# Fitting a nanobody to a TlpA family protein disulfide reductase

The site on this target, a TlpA family protein disulfide reductase from Crocinitomicaceae, poses a problem of mixed chemistry. Leucine, methionine and tryptophan lie among acids, amides and lysines, so a binder must cover nonpolar surface while satisfying the polar groups beside it. Here a 113-residue nanobody is edited one position at a time. All structures and outcomes below are computed predictions, plausible but untested by experiment.

Target sequence: MRAINFTLLNQEGEMVALSDYKGKVVLLDFWASWCGPCRKENPNLVEAYNKYHKSKFKNGKGFEVLSVSLDKNEKAWIKAIEKDQLEWDGHVWDKKGQIARKYGVRSIPHGFLIDGEGNIVAQGNDIRGIGLHIEIEKMLE

Starting nanobody: DVQLQASGGGSVQAGGSLRLSCVASQNNIDNYVVGWYRQVPGSQRERVALIMGERIKYAGSVEGRFTISRDNAKNSIYLQMNNLKPEDSAVYYCRAAYDSEYWGQGTQVTVSS

In silico complex, binder last:
Amino acid sequence: MRAINFTLLNQEGEMVALSDYKGKVVLLDFWASWCGPCRKENPNLVEAYNKYHKSKFKNGKGFEVLSVSLDKNEKAWIKAIEKDQLEWDGHVWDKKGQIARKYGVRSIPHGFLIDGEGNIVAQGNDIRGIGLHIEIEKMLE
Amino acid sequence: DVQLQASGGGSVQAGGSLRLSCVASQNNIDNYVVGWYRQVPGSQRERVALIMGERIKYAGSVEGRFTISRDNAKNSIYLQMNNLKPEDSAVYYCRAAYDSEYWGQGTQVTVSS
Repeated sequence: MRAINFTLLNQEGEMVALSDYKGKVVLLDFWASWCGPCRKENPNLVEAYNKYHKSKFKNGKGFEVLSVSLDKNEKAWIKAIEKDQLEWDGHVWDKKGQIARKYGVRSIPHGFLIDGEGNIVAQGNDIRGIGLHIEIEKMLE
Repeated sequence: DVQLQASGGGSVQAGGSLRLSCVASQNNIDNYVVGWYRQVPGSQRERVALIMGERIKYAGSVEGRFTISRDNAKNSIYLQMNNLKPEDSAVYYCRAAYDSEYWGQGTQVTVSS
């Protein structure tokens, strides 16, 4: 199943598209600062980013996280990024929930693991906790 | 789609002031990130001022001299430019963006010595 391309703004007001990540394995993560289960999952995402960021994959080179926030309050969004130490570049704001709806995301946290060719290879509960690491490991060279 | 109409440009001597206005044709830019950018021929368009949610950011070269504001009831964005310098001369463009970006047509600001 091919991931739907989209464009959203980062915290600097710059356009960021999912297609900018072509060639990399991407965790597309839908979250919000007010979402307790999302906040509890964030350390796992940080661990995966640090471990796999420079890895080589069968269908991609490098692992990135693209975090899509459903926050309504911009200050809360930015504060949560800092507090949870989400130290990757890919942070975008889906204030209207429009992109979440296009992806059929009805509850958060919800993630999509996307290979370097833009195909969704795993999602949702399959990539929470240890499942995220298991699915990423399957894609390694 | 959003259509933006920029106005308020003109010629002024150094030290002078101008107020730029930008009116949107649709009532829903309240949720958009809005800003003013400027471009000198042969250069890339640069961010001058941005409103994103409650956060306002200025380019270092204009901080303390320029003020961005918005009036959601009038669907409008403003840039008050004080203590203008010759290096502020450019075409100024307003922008509204969310999942697409929309640009005004530009308004020329010329600051003479």

Residues are numbered sequentially along each chain, not by an antibody scheme. The nanobody's CDR1 and CDR3 meet target L9, while CDR3 also reaches M15 and the stretch from D94 to Q98. CDR2 faces target Q11, E74, W77 and W93, and binder R47 and K57 form salt bridges with target E12. Each mutant is made from, and compared with, the best design so far, called the template.

## 1. L50T

Binder L50, in CDR2, only grazes target E12 and G13. This edit substitutes the smaller, more polar threonine. Binding is predicted to go down, and the mutant has no reliable pose. Leucine may support the interface in a way that its light contacts do not reveal. The starting design remains the template.

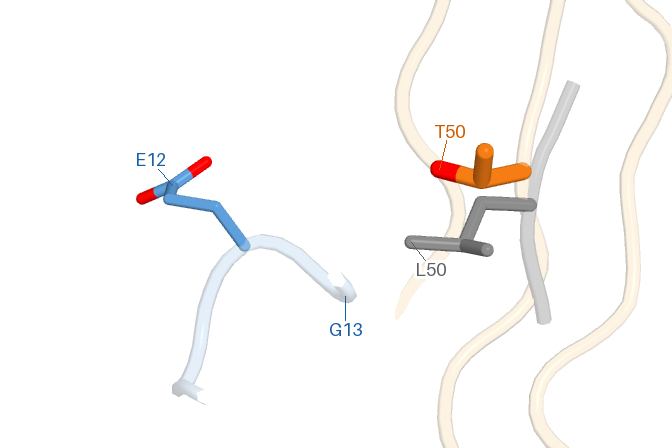
L50T near target E12 and G13, with the old side chain gray, the new one orange and target residues blue, as in all close-ups. Here and below, any dashes link polar atoms that lie close in one sampled model; the text goes by what most predictions agree on, which may be fewer bonds.

## 2. R55S

Binder R55, in CDR2, hydrogen-bonds to the backbone of target Q11 and lies against helical E74, forming a salt bridge with it. Changing it to serine renders the binder more potent in the prediction. S55 keeps just a hydrogen bond to E74. A short hydroxyl side chain may satisfy the carboxylate without the cost of immobilizing a long, flexible arginine. R55S enters the template.

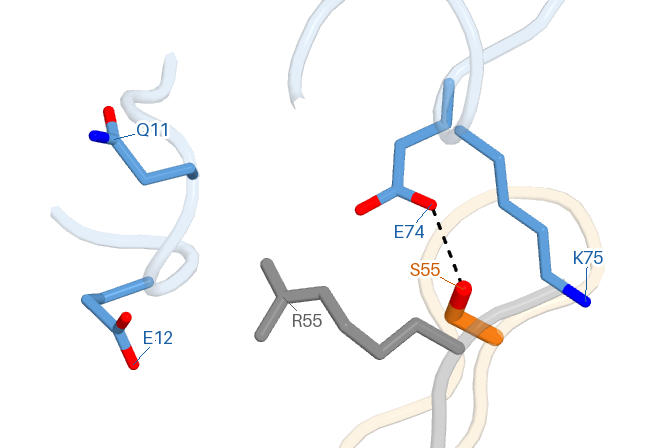
R55S with target Q11, E12, E74 and K75.

## 3. L50D

This edit puts aspartate at binder L50, on the margin of target E12 and G13. The mutant is expected to bind far less avidly than the template. No dependable pose emerges, so the cause is uncertain. Aspartate removes nonpolar bulk, as threonine does, and adds a negative charge that may repel E12.

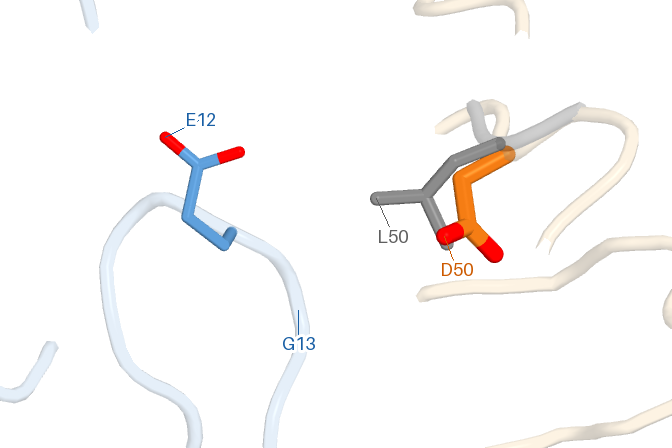
L50D overlaid on the template's pose, beside target E12 and G13.

## 4. D99P

Binder D99, in CDR3, hydrogen-bonds to target Q98 in the starting design, but in the template it only brushes T7, M15 and Q98. With proline here, predicted binding drops sharply, and the mutant cannot be placed with confidence. Proline restricts the backbone and removes its amide hydrogen, either of which could disturb CDR3.

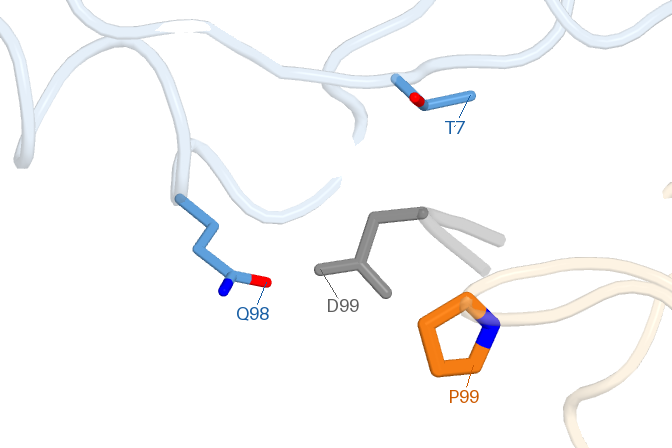
D99P with target T7 and Q98.

## 5. M52V

Binder M52, in CDR2, rests against target Q11, W77 and W93. Shortening it to valine makes the binder much less potent in the prediction. V52 retains W93 but loses Q11 and W77. Both side chains are nonpolar, so the likely difference is reach: valine branches close to the backbone and cannot span the patch.

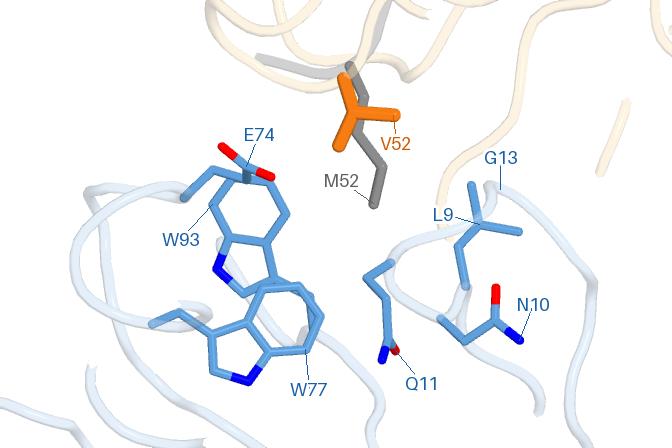
M52V amid target residues including Q11, W77 and W93.

## 6. M52W

Here tryptophan replaces the same methionine against target Q11, W77 and W93. This mutant should, by prediction, bind less avidly than the template. W52 touches target L9, N10, E74, W77 and W93, but Q11 is lost, as is the salt bridge from binder K57 to target E12. The rigid ring may win its wider contact by displacing neighboring parts of CDR2.

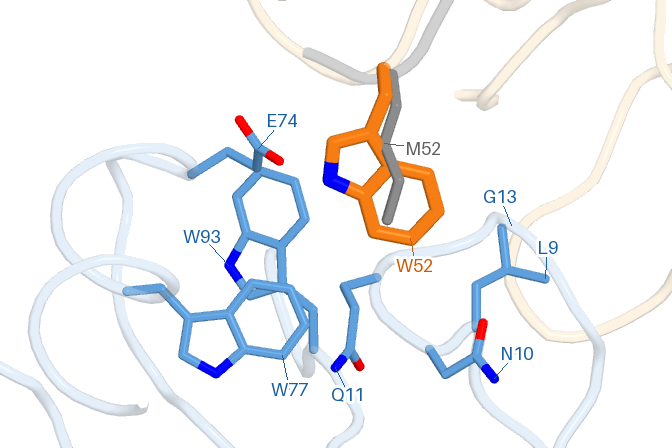
M52W amid target residues including L9, N10, E74, W77 and W93.

## 7. V33L

Binder V33, in CDR1, sits against L9 on a target strand. When it is lengthened to leucine, computed binding goes down. L33 still meets L9, and binder M52 gains contact with target E74. These contacts do not explain the decline, although the larger side chain may nudge a surface that already fits.

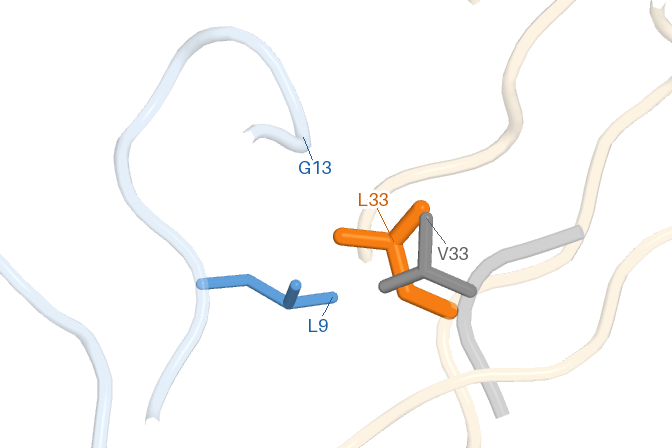
V33L with target L9 and G13.

## 8. E101V

Binder E101, in CDR3, lies against target M15. Replacing it with valine leaves the binder less potent in the prediction. V101 keeps the M15 contact, but binder K57 loses its salt bridge to target E12. A nonpolar partner seems natural for methionine, yet this one appears to unsettle another part of the interface.

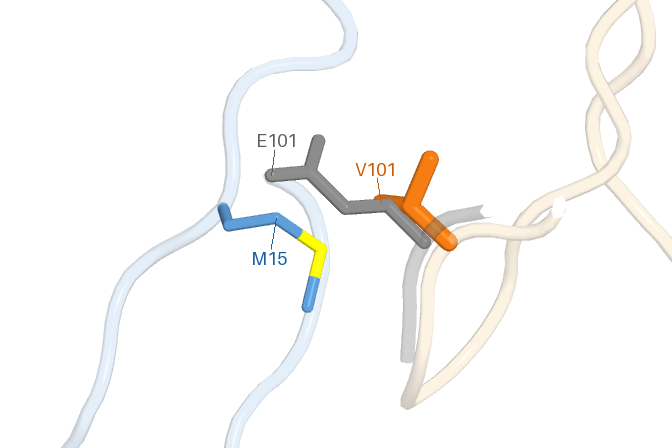
E101V beside target M15.

## 9. A97P

Binder A97, in CDR3, sets its methyl group against target L9. The binder with proline here is predicted to bind much less avidly than the template. Its pose is unresolved. The ring may crowd L9 or distort the backbone leading into binder Y98, which engages target D94, K95 and K96.

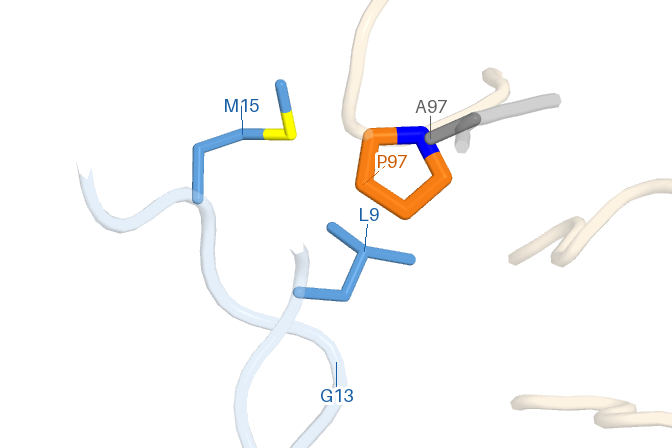
A97P overlaid on the template's pose, near target L9, G13 and M15.

## 10. M52Y

Tyrosine now replaces binder M52 on the patch formed by target Q11, W77 and W93. Predicted binding falls. Y52 preserves these contacts, touches N10 and hydrogen-bonds to the backbone of L9 and N10, while binder Y98 loses its hydrogen bond to target D94. Taken with valine and tryptophan, this suggests that the patch prefers methionine's combination of length and flexibility.

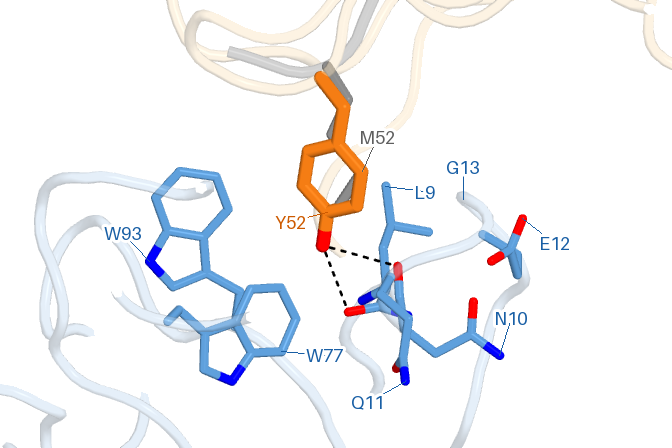
M52Y amid target residues including L9, N10, Q11, W77 and W93.

## 11. E101M

This edit exchanges binder E101, against target M15, for an uncharged side chain of similar length. Methionine renders the binder less potent in the prediction. The M15 contact persists and the backbone of binder D99 gains a hydrogen bond to target T7, but binder K57 again loses its salt bridge to target E12. Length alone is apparently not what glutamate supplies.

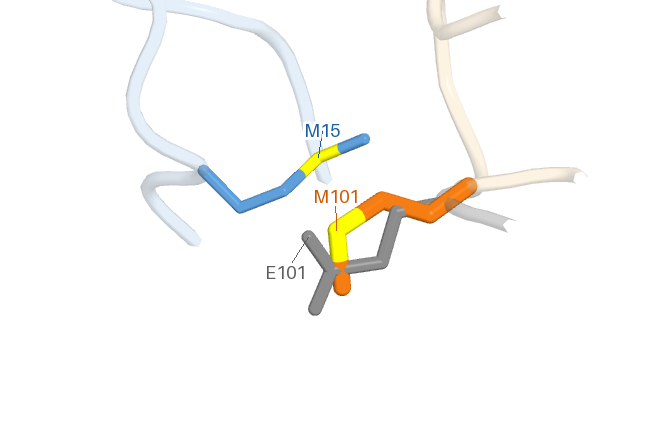
E101M beside target M15.

## 12. G53D

Binder G53, in CDR2, makes only glancing contact with target W93. With aspartate here, the mutant is expected to bind far less avidly than the template. It has no trustworthy pose. There may be no room for a charged side chain beside the tryptophan, or the loop may need backbone angles that only glycine adopts easily.

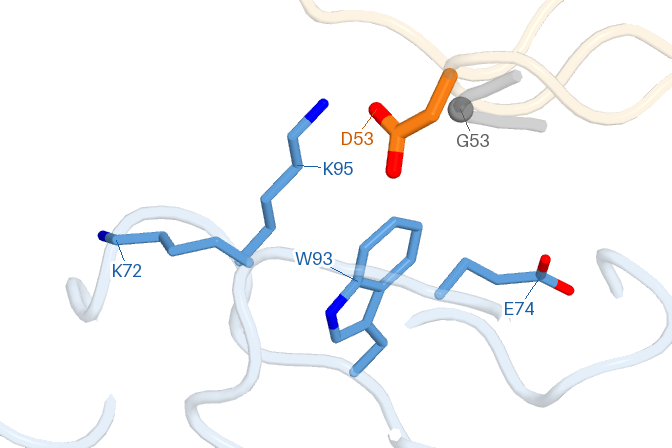
G53D overlaid on the template's pose, near target K72, E74, W93 and K95.

## 13. E101I

Isoleucine offers a branched, nonpolar replacement for binder E101 against target M15. Modelled binding goes down. I101 keeps M15, and the backbone of binder D99 bonds to target T7, but this time binder R47 loses its salt bridge to target E12. Valine, methionine and isoleucine each cost a bridge to E12, suggesting that glutamate helps position the binder indirectly.

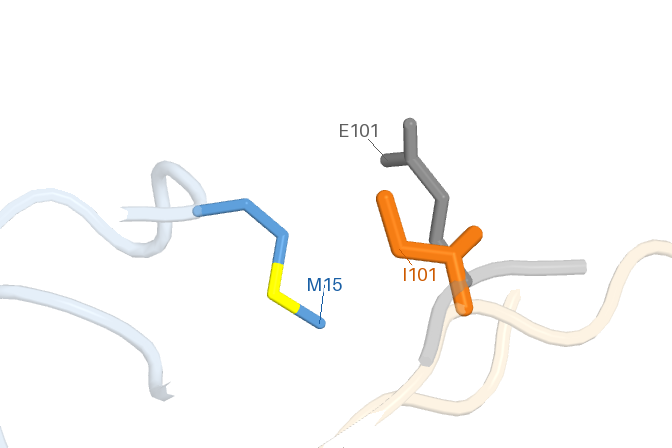
E101I beside target M15.

## 14. L50T

Threonine is tried again at binder L50, at the edge of target E12 and G13, now in the template carrying S55. The edit makes the binder far less potent in the prediction. T50 has no persistent target contact, and binder R47 loses its salt bridge to target E12. Leucine's bulk may brace the residues that hold E12, which would fit the earlier results at this position.

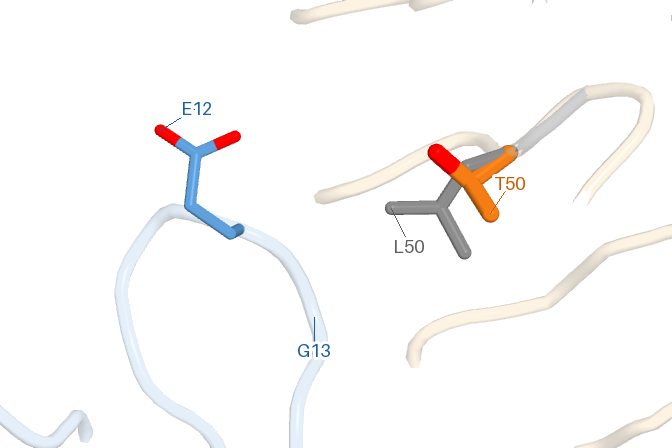
L50T in the S55 template, near target E12 and G13.

## 15. D99L

Binder D99, in light contact with target T7, M15 and Q98, becomes leucine. The mutant is predicted to bind more avidly than the template. L99 settles against Q98 on a target helix, and binder Y98 trades its hydrogen bond to target D94 for one to Q98. Leucine probably covers this surface without the cost of stripping water from a poorly paired carboxylate, and it leaves the backbone freer than proline does. D99L joins R55S in the template.

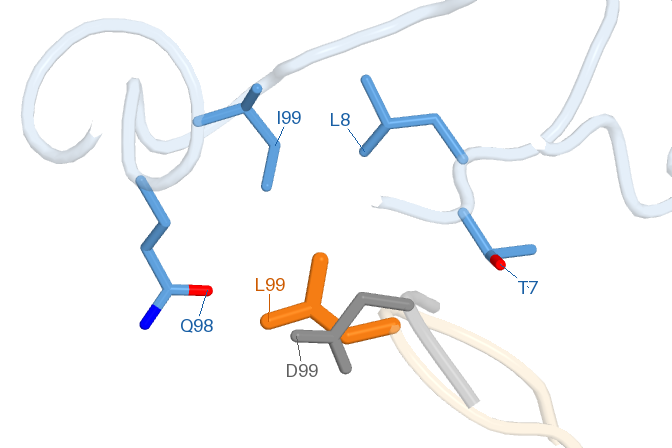
D99L with target T7, L8, Q98 and I99.

## 16. R95I

Binder R95, in CDR3, hydrogen-bonds to the backbone of target G13. With isoleucine in its place, predicted binding decreases. I95 lies against target M15, and the nanobody adopts a different pose. Isoleucine's side chain cannot donate a hydrogen bond, so the edit may remove an anchor that sets the binder's orientation.

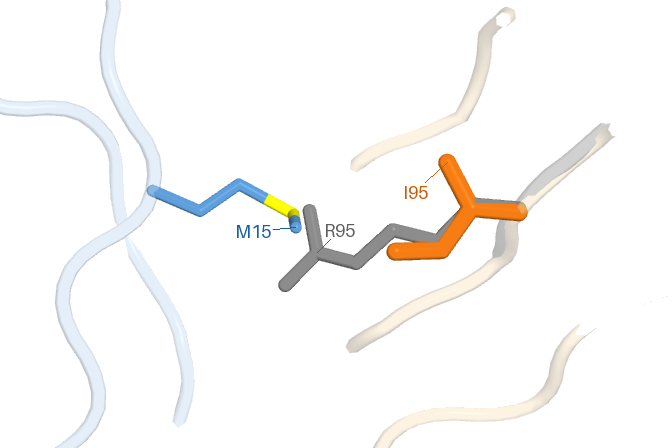
R95I beside target M15, with the template overlaid on the mutant's pose.

## 17. L99V

Binder L99, resting on target Q98, is trimmed to valine. The edit renders the binder more potent in the prediction. V99 contacts target Q98 and I99, and its backbone hydrogen-bonds to T7. Binder Y98 gives up its hydrogen bond to target Q98, regains the one to D94 and packs against L8 and D94. The compact side chain probably lets CDR3 seat more closely. V99 is carried forward.

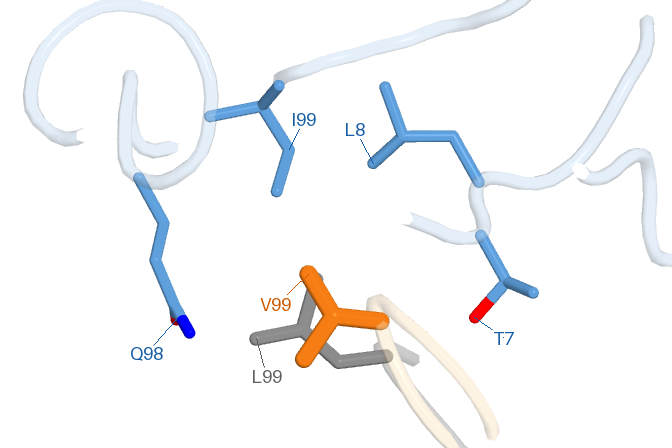
L99V with target T7, L8, Q98 and I99.

## What the target asks of a binder

The best design overall carries R55S and D99V, the latter reached through leucine. It has a confidently modelled interface and is predicted to bind far better than the starting nanobody.

Final nanobody: DVQLQASGGGSVQAGGSLRLSCVASQNNIDNYVVGWYRQVPGSQRERVALIMGESIKYAGSVEGRFTISRDNAKNSIYLQMNNLKPEDSAVYYCRAAYVSEYWGQGTQVTVSS

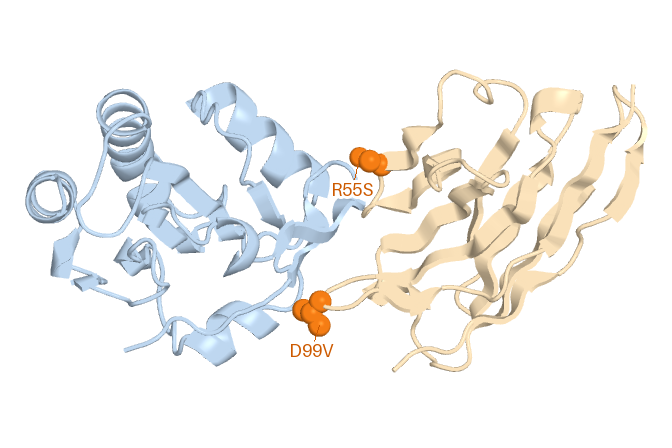
The final complex, with the target pale blue, the binder pale orange and the side chains changed from the start as orange spheres.

The predictions favor nonpolar side chains matched to the available space. Binder V33 and A97 cover target L9, flexible M52 spans target Q11, W77 and W93, and compact V99 fits against target Q98 and I99. Binder Y98, never edited, contacts target L8 and the stretch from D94 to Q98.

Among polar contacts, they favor serine over arginine opposite target E74, binder R95 at the backbone of target G13, and designs in which binder R47 and K57 both keep their salt bridges to target E12. Binder L50, G53 and E101 appear worth retaining despite their modest direct contacts.

The predictions disfavor proline at binder positions 97 and 99, aspartate at 50 and 53, threonine at 50, leucine at 33, short or aromatic replacements at 52, and nonpolar replacements at 95 and 101. Added contacts are a poor guide by themselves: the designs favored here improve a local fit while leaving the hold on target E12 intact.